# Mutating an antibody Fv against a phage Gp49-family protein

The surface this antibody covers is built from strands, neighbouring helices and connecting loops, and it mixes aromatic and aliphatic side chains with polar and charged ones. It belongs to a phage protein of the N4 Gp49/phage Sf6 gene 66 family, from Alphaproteobacteria.

Target sequence: MDSLKLGDAAAAAVSKTDNRVTLDSMIAKVEATEYLWPDVMPHMTICVIRLKNGFSLVGKSAPADPENFDLDLGQKFAFEDAVRQMWPLEGYALRERMAGEA

Starting Fv: VH: EVQLVESGGGLVQPGRSLRLSCTASGFTFRNRWMSWVRQAPGKGLEWVAEIKEKMKDYHTEYAESVKGRFTISRDDSKSIVYLQMNSLRTEDTALYYCTRDITMLRVKTGLYFTYLTVWGKGTTVTVSS VL: DIQMTQSPSSVSASVGDRVTITCRASQSISKVLNWYQQKPGKAPKLLIYAASNLNSGVPSRFSGSGSGTDFTLTISSLQPEDFASYFCQQSYSSVFTFGGGTKVEME

Predicted starting complex, target first:
């Protein structure tokens, strides 16, 4: 979340209108999360998110050295990886709405 | 920073009621399962109750020792978990911890693994005459 | 409910000793067992998850083993900071249960 928060803050600082996709708006659309351990990669965390519109995304996290694996950080990073993928999709959707309203 | 802060403990007489609160911060609260765990003075740990997320219809589970007397609930808009304790008994005297439960599905077996990874400092409930 | 029988209830040991704590479940719980450490006046901390995996920051002198009904926590060479209470906990059932605890104290 920290890198996503920094990017969101930078975008807010230069915005001249309210027509942007915010991190808070993306997180608000996350309806459910689930975390999975794959047997072939026991130090990898897979995060599945489901959005309120039924769309889904998958994020992942694994340390390069398995000895650095952490349960909480693995879930945090896998979730952030999934949410980051929402940004280009939400941006496209915003552009479509703006074009339809013009 | 992930943080859980319990409140609402105190001294009460047997048969009375008390409501505990746990305020959560630093994580997406609405998607996490939350528990209460208690520890009587000088004794071990006893899991009390768990409440699941909205997608699981806020399903609750209770230890047999409190079923019918205690109700766990949550307010996702405020990031708070509650424990309503009715018909209190002297054996309910304990330090009550709020926990955030981490769950992981092991794909090959279909088994959920649940870990109590974040604990508050607890709030003390004393039930005595 | 799944009963967790933990033994011994206490052990007196010296720095450098090997300490073994056992936990038995009343039915098979596969590897769905955790170990927690609790120091006086503090909240418990997750030590080992899924029977044998060390949590982040846990020293390698700790190890866990077992599957099914019988589980073991081992401290290979006890250090001064390891004097604490230890609890096993199953989450195989939707109703979680802890073992009775083991207090490791200085001899």
């Amino acid at each position: 979340m920290d890198s996503l928060k920094l990017g969101d803050a930078a975008a807010a600082a230069v915005s001249k209108t309210d027509n942007r996709v915010t991190l808070d708006s993306m997180i608000a659309k996350v309806e459910a999360t689930e975390y999975l351990w794959p047997d072939v990669m026991p130090h990898m965390t897979i995060c599945v998110i489901r959005l309120k519109n039924g769309f889904s995304l998958v994020g992942k996290s694994a340390p390069a050295d398995p000895e650095n694996f952490d349960l909480d950080l693995g879930q945090k990073f896998a979730f952030e990886d999934a949410v980051r993928q929402m940004w280009p999709l939400e941006g496209y959707a915003l552009r479509e709405r703006m074009a339809g309203e013009a | 920073e992930v943080q859980l802060v319990e409140s609402g403990g105190g001294l009460v007489q047997p048969g009375r009621s008390l409501r505990l609160s746990c305020t959560a911060s630093g994580f997406t609260f609405r998607n996490r399962w939350m528990s209460w765990v208690r520890q009587a003075p000088g004794k071990g740990l006893e899991w009390v109750a768990e409440i699941k997320e909205k997608m699981k219809d806020y399903h609750t589970e209770y230890a047999e020792s409190v079923k019918g007397r205690f109700t766990i609930s949550r307010d996702d808009s405020k990031s708070i978990v509650y424990l309503q304790m009715n018909s209190l008994r002297t054996e309910d005297t304990a330090l009550y911890y709020c926990t955030r439960d981490i769950t992981m599905l092991r794909v090959k077996t279909g088994l959920y693994f649940t870990y109590l990874t974040v604990w508050g400092k607890g709030t003390t409930v004393t039930v005595s005459s | 409910d799944i009963q967790m029988t933990q033994s011994p209830s206490s052990v007196s040991a010296s720095v450098g000793d090997r300490v073994t704590i056992t936990c038995r479940a009343s039915q098979s719980i596969s590897k769905v067992l955790n170990w927690y450490q609790q120091k006086p006046g503090k909240a418990p901390k997750l030590l080992i998850y899924a029977a044998s995996n060390l949590n982040s920051g846990v020293p390698s002198r700790f190890s866990g083993s077992g599957s099914g009904t019988d589980f073991t926590l081992t401290i290979s060479s006890l250090q001064p900071e390891d004097f604490a209470s230890y609890f096993c906990q199953q989450s195989y059932s939707s109703v979680f249960t802890f073992g009775g605890g083991t207090k490791v104290e200085m001899e």

All structures and outcomes here are computed, and none has been measured in a laboratory. Binder residues are marked VH or VL, and numbering runs sequentially along each chain instead of following an antibody scheme. Each design is built on the best one so far, the incumbent, and compared with it.

## Design 1: VH p.Arg106Asp

This mutation reverses a charge in CDR-H3. The starting Fv cannot be placed reliably on the target, so the arginine's partners are unknown. Predicted binding is weaker, and the placement stays uncertain. The position may prefer a positive charge or a longer side chain.

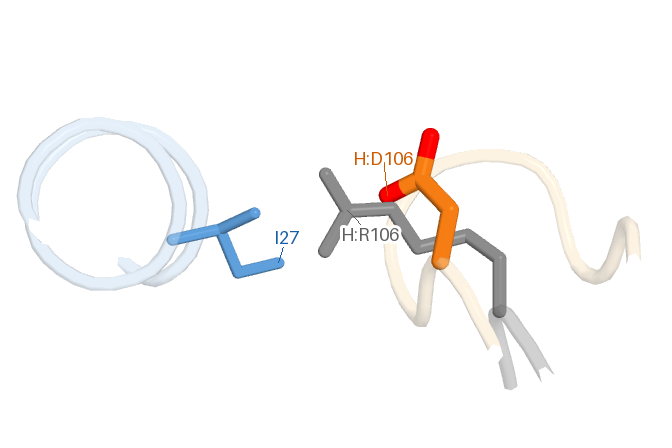
VH p.Arg106Asp near target Ile27, with the old binder laid onto the new pose, the old side chain in gray, the new in orange and target residues in blue. Only one of the repeated predictions is pictured each time, with dashes for its possible hydrogen bonds; the text goes by what most predictions agree on, which may be fewer bonds.

## Design 2: VH p.Ile102Glu and p.Arg106Phe

CDR-H3 takes an acid in place of isoleucine and an aromatic ring in place of arginine, neither original having known contacts. The pair weakens predicted binding. No trustworthy pose emerges to show which mutation matters.

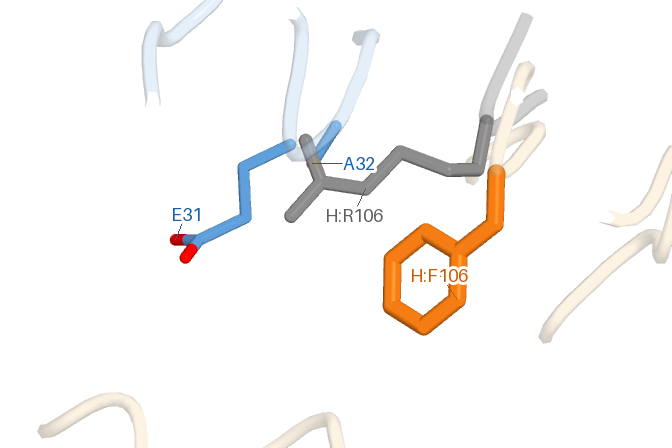
VH p.Arg106Phe with target Glu31 and Ala32, the old binder superimposed on the new pose.

## Design 3: VH p.Ile102Leu and p.Leu105Tyr

Two aliphatic CDR-H3 residues with unresolved partners change, one to its isomer and one to a bulkier aromatic. Binding is predicted to be weaker. Side-chain shape could matter, but the model is too uncertain to explain the loss.

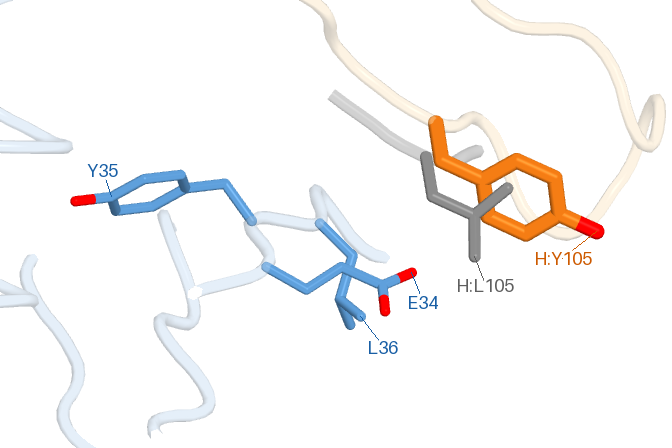
VH p.Leu105Tyr with target Glu34, Tyr35 and Leu36.

## Design 4: VH p.Arg106Ala and VL p.Ala50Arg

An arginine leaves CDR-H3 and another enters CDR-L2, at sites whose starting contacts are undefined. Predicted binding comes out weaker, without a dependable pose. Net charge is preserved, which suggests that overall charge alone does not decide the result.

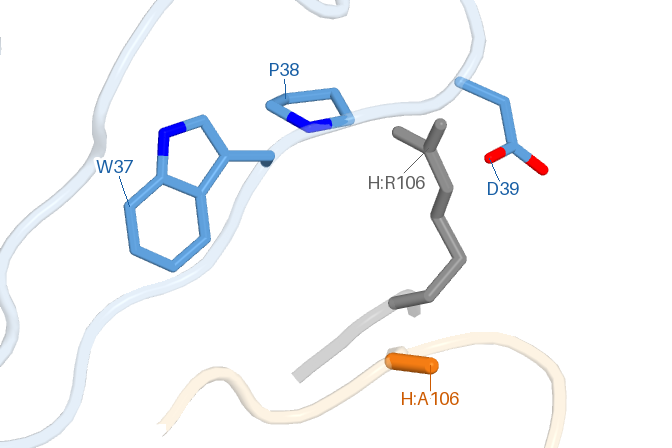
VH p.Arg106Ala with target Trp37, Pro38 and Asp39.

## Design 5: VH p.Leu105Asp and p.Thr117Val

In CDR-H3, a leucine becomes acidic and a threonine trades its hydroxyl for a methyl group. Neither has an assigned partner in the incumbent. The result is weaker predicted binding, so the starting Fv remains the incumbent. The placement is again too doubtful to supply a reason.

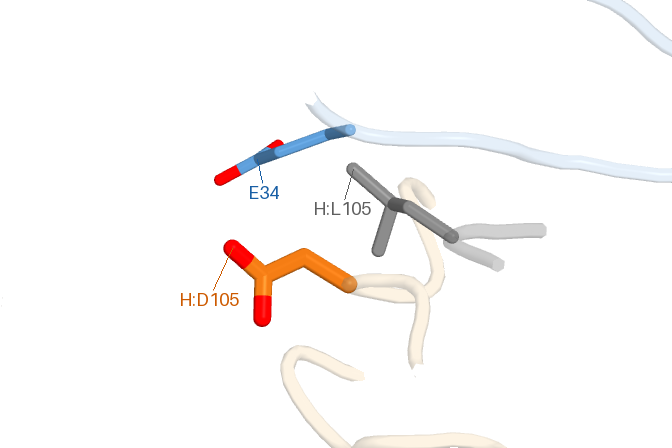
VH p.Leu105Asp with target Glu34, the old binder laid onto the new pose.

## Design 6: VH p.Thr28Ile and p.Tyr115Met

A CDR-H1 threonine becomes hydrophobic, and a CDR-H3 tyrosine becomes slimmer and more flexible. What the old residues touch is unknown. Predicted binding is stronger, and both mutations pass into the new incumbent.

The complex now has an interpretable pose. VH Ile28 rests against target Ile27 and Phe79, while VH Met115 meets target Leu71. Both plausibly cover nonpolar helix surface, although their contributions cannot be separated.

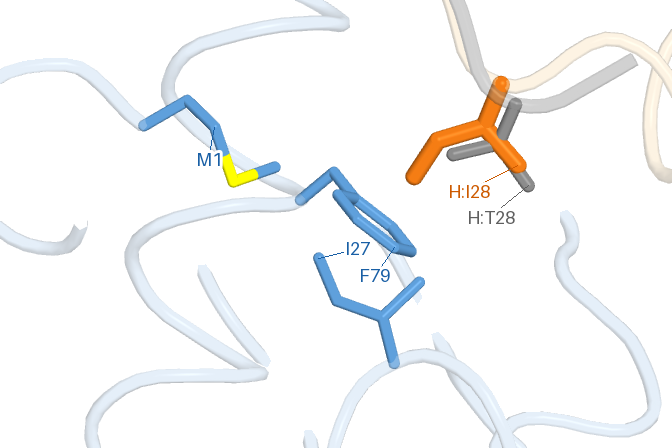
VH p.Thr28Ile with target Met1, Ile27 and Phe79.

## Design 7: VH p.Arg100Leu and p.Val107Ile

In the incumbent's CDR-H3, VH Arg100 forms a salt bridge with target Asp72, and VH Val107 grazes target Leu36 and Trp37. With both replaced, predicted binding is much weaker and the pose becomes unreliable. Leucine cannot pair with a carboxylate, making the lost salt bridge the likelier cause, though the added bulk of VH Ile107 may contribute.

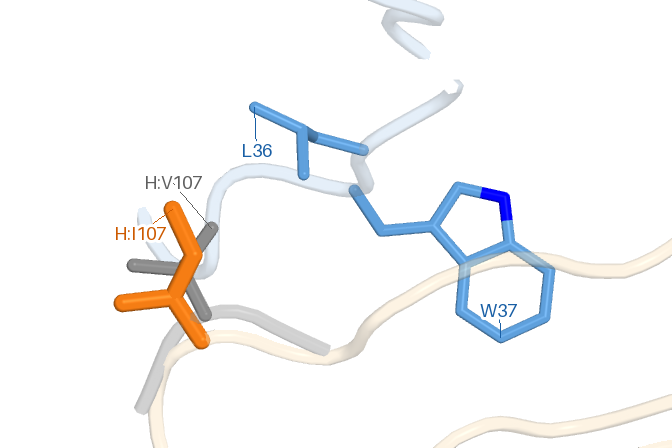
VH p.Val107Ile with target Leu36 and Trp37.

## Design 8: VH p.Arg100Gly and p.Tyr112Glu

These mutations replace the arginine paired with target Asp72 and a CDR-H3 tyrosine that hydrogen-bonds to target Glu34. Far weaker binding is predicted, and no new contacts can be trusted. Removing a positive charge and adding a negative one probably suits these two acidic partners poorly, and glycine may also loosen the loop.

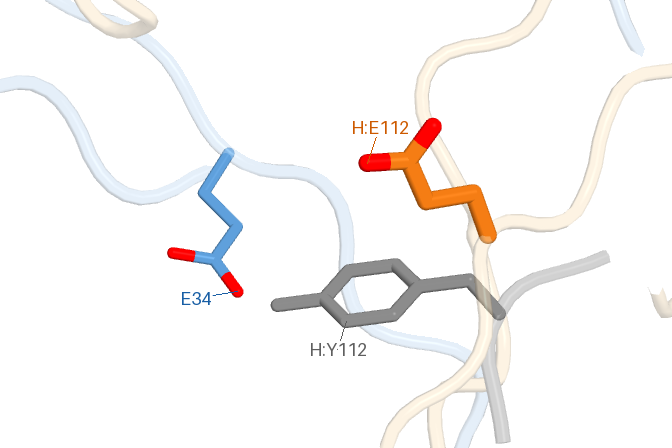
VH p.Tyr112Glu with target Glu34, the variant laid onto the earlier design's pose.

## Design 9: VH p.Ile102Val and p.Tyr112Gly

VH Ile102 lies against target Leu71, Asp72 and Gln75, while VH Tyr112 bonds to target Glu34. Shrinking both makes predicted binding weaker.

VH Val102 only brushes the same helix residues, and VH Gly112 has no persistent contact. Elsewhere, VH Arg32 gains a salt bridge to target Asp72 and VH Val107 settles against target Leu36, but these gains apparently fail to offset the lost packing and hydrogen bond.

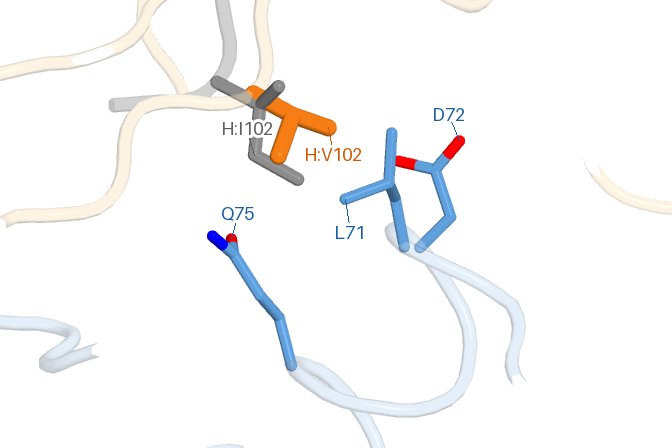
VH p.Ile102Val with target Leu71, Asp72 and Gln75.

## Design 10: VH p.Ile102Glu and p.Arg106Lys

Glutamate replaces the isoleucine lying on target Leu71, Asp72 and Gln75. Lysine replaces VH Arg106, which leans on target Trp37 and Asp39 and forms a salt bridge with the latter. Predicted binding is much weaker, with no reliable pose. An acid beside target Asp72 is a plausible cause, and lysine, despite keeping the charge, lacks arginine's flat guanidinium group.

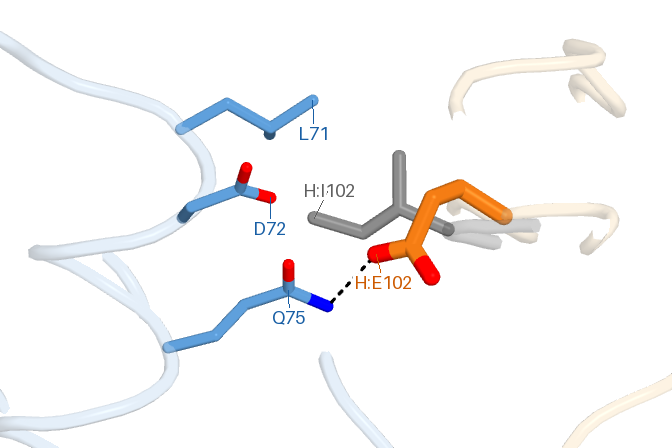
VH p.Ile102Glu with target Leu71, Asp72 and Gln75.

## Design 11: VH p.Asn31His and p.Lys108Ser

VH Asn31 in CDR-H1 touches target Thr33, and VH Lys108 in CDR-H3 lies against target Asp39. The mutated Fv has stronger predicted binding and becomes the incumbent, carrying both changes.

VH His31 hydrogen-bonds to the backbone of target Val30 and contacts target Val30, Thr33 and Phe79. VH Ser108 hydrogen-bonds to target Asp39, while VH Ile28 loses its packing against target Ile27. The ring's broader contact, the serine's hydrogen bond or both could explain the gain.

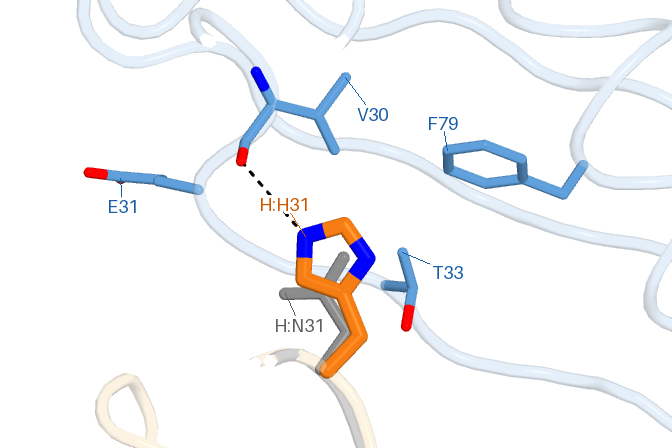
VH p.Asn31His with target Val30, Glu31, Thr33 and Phe79.

## Design 12: VH p.Arg32Tyr and p.Met104His

VH Arg32 in CDR-H1 hydrogen-bonds to target Gln75, and VH Met104 in CDR-H3 nestles among target Tyr35, Trp37 and Leu71. Putting rings at both positions leaves predicted binding far weaker.

VH Tyr32 contacts target Gln75 without the hydrogen bond. VH His104 keeps both aromatic neighbours and bonds to target Trp37 and Gln75, but loses target Leu71. Target Trp37 gains contact with VH Met115 and loses VL Ala50, and the backbone bond from VH Thr103 to target Gln75 disappears. The new hydrogen bonds seem a poor exchange for the original fit.

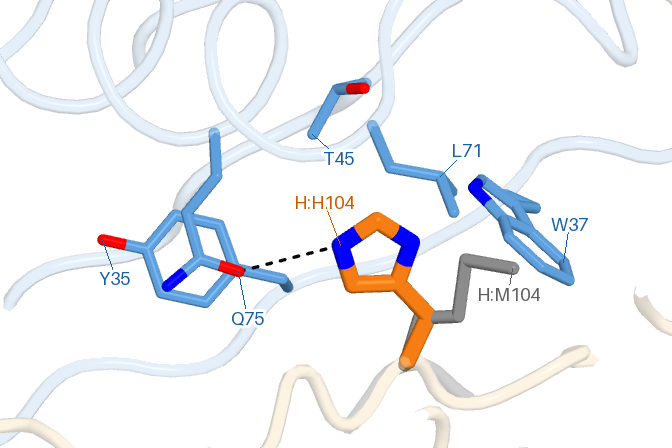
VH p.Met104His with target Tyr35, Trp37, Leu71 and Gln75.

## Design 13: VH p.Arg32Tyr

Here the arginine bonded to target Gln75 changes alone. Predicted binding is weaker.

VH Tyr32 merely skims target Gln75. Although VH Met115 gains target Trp37, VH Thr103 loses its backbone bond to target Gln75, VH Met104 its packing on target Leu71, and VH Arg106 its packing on target Asp39. The arginine may therefore help seat CDR-H3. The larger loss in design 12 suggests that VH His104 adds a penalty there.

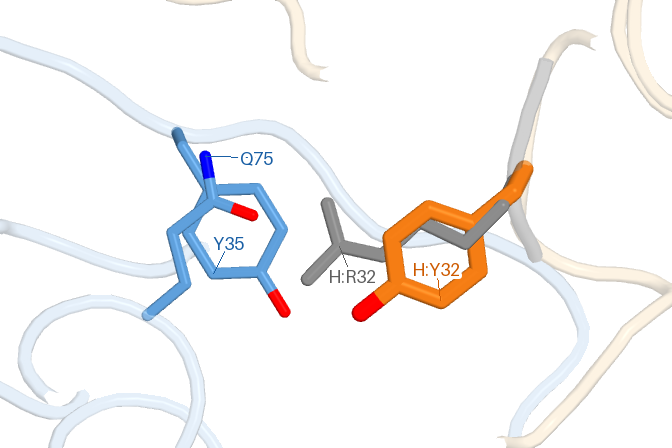
VH p.Arg32Tyr with target Tyr35 and Gln75.

## Design 14: VH p.Met104Asn and VL p.Val32Gly

A short amide replaces the methionine among target Tyr35, Trp37 and Leu71. VL Val32 in CDR-L1, which has no consistent target contact, loses its side chain. Binding is predicted to be much weaker, and the placement becomes uncertain. Asparagine probably fills the hydrophobic site poorly, although the glycine could also unsettle the antibody's loops.

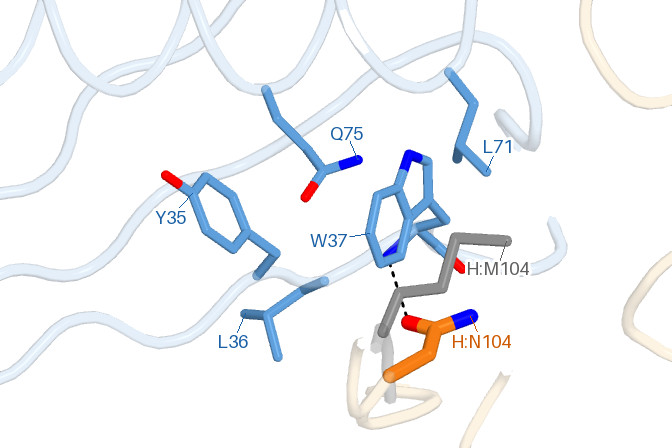
VH p.Met104Asn with target Tyr35, Trp37, Leu71 and Gln75.

## Design 15: VH p.Arg30Lys and p.Arg106Leu

VH Arg30 in CDR-H1 hydrogen-bonds to the backbone of target Ile27, while VH Arg106 engages target Trp37 and Asp39. Replacing both gives much weaker predicted binding and no dependable pose. Leucine cannot keep the salt bridge to target Asp39, a likely cost, but the lysine's share is unknown.

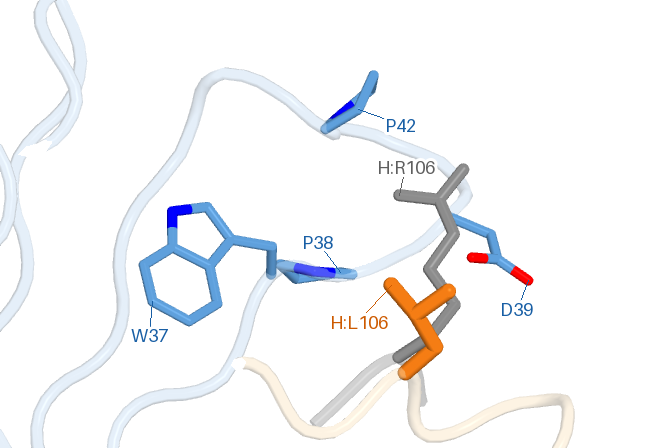
VH p.Arg106Leu with target Trp37, Pro38, Asp39 and Pro42.

## Design 16: VH p.Phe113Asp

Aspartate replaces a CDR-H3 phenylalanine that rests on target Trp37. This single mutation weakens predicted binding.

VH Asp113 still touches the tryptophan, but packing is lost between VH Met104 and target Leu71, and between VH Arg106 and target Asp39. A small carboxylate is presumably a poorer partner for an indole ring and a poorer support for the surrounding loop.

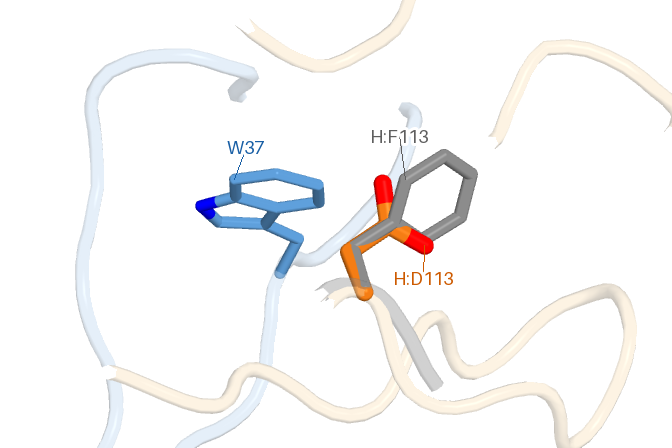
VH p.Phe113Asp with target Trp37.

## Design 17: VH p.His31Leu

VH His31 bonds to the backbone of target Val30 and lies against target Val30, Thr33 and Phe79. With leucine there, predicted binding is stronger, and this design becomes the incumbent.

VH Leu31 keeps only the contact with target Phe79, while VH Ile28 regains target Ile27. A better fit between nonpolar groups appears to outweigh the hydrogen bond, perhaps because leucine has no polar side-chain atoms to strip of water.

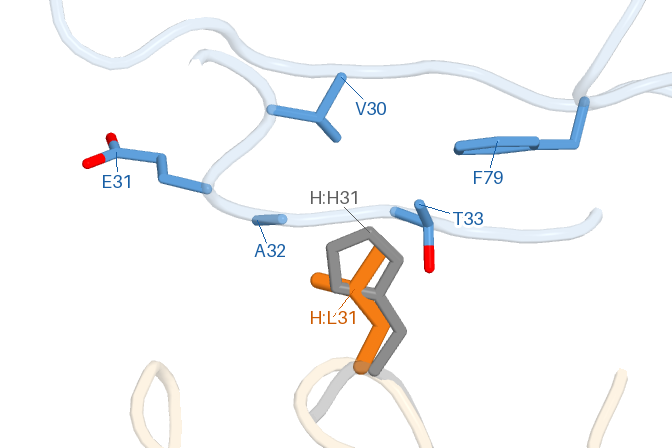
VH p.His31Leu with target Val30, Thr33 and Phe79.

## Design 18: VH p.Arg30Tyr and p.Leu31Ile

VH Arg30 now bonds to the backbones of target Ile27 and Val30, and VH Leu31 sits on target Phe79. Changing the two neighbours yields weaker predicted binding.

VH Tyr30 keeps those backbone partners and VH Ile31 touches target Thr33 and Phe79, but VH Ile102 loses target Leu71. The local contacts do not explain the result, though the change in CDR-H3 may signal a shifted fit.

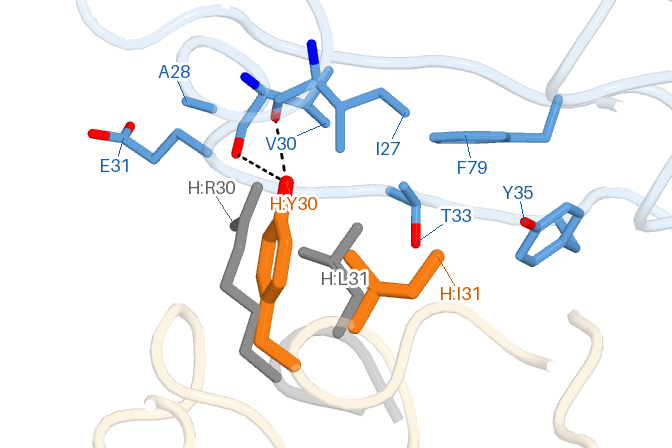
VH p.Arg30Tyr and p.Leu31Ile with target Ile27, Val30, Thr33 and Phe79.

## The combined mutations: VH p.Thr28Ile, p.Asn31Leu, p.Lys108Ser and p.Tyr115Met

Design 17 ranks best overall. Its predicted binding is much stronger than that of the starting Fv, and its interface is modelled with moderate confidence.

Final Fv: VH: EVQLVESGGGLVQPGRSLRLSCTASGFIFRLRWMSWVRQAPGKGLEWVAEIKEKMKDYHTEYAESVKGRFTISRDDSKSIVYLQMNSLRTEDTALYYCTRDITMLRVSTGLYFTMLTVWGKGTTVTVSS VL: DIQMTQSPSSVSASVGDRVTITCRASQSISKVLNWYQQKPGKAPKLLIYAASNLNSGVPSRFSGSGSGTDFTLTISSLQPEDFASYFCQQSYSSVFTFGGGTKVEME

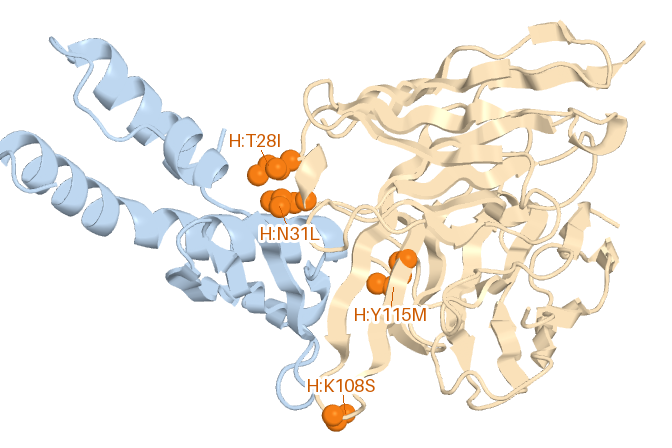
The whole final complex, with the target in pale blue, the binder in pale orange and side chains that differ from the start as orange spheres.

## What this target wants from a binder

The predictions favor nonpolar cover for two patches. Target Ile27 and Phe79 take aliphatic side chains, VH Ile28 and Leu31. The patch formed by target Tyr35, Trp37 and Leu71 takes VH Ile102, Met104, Phe113 and Met115, helped by VL Tyr49, Ala50 and Asn53. Alongside it, the backbones of VH Leu105 and Val107 pair with the target strand.

Around these patches, the models favor basic or hydrogen-bonding side chains. VH Arg100 and Thr117 meet target Asp72, VH Arg106 and Ser108 meet target Asp39, and VH Tyr112 meets target Glu34. VH Arg32 bonds to target Gln75, and VH Arg30 to the target backbone.

The predictions argue against adding acids to CDR-H3, replacing the interface arginines, or putting a polar residue at VH position 104. The evidence is most direct for VH Leu31, Arg32, Arg106 and Phe113, where single mutations provide the comparison. The other preferences are inferred from paired mutations or modelled contacts.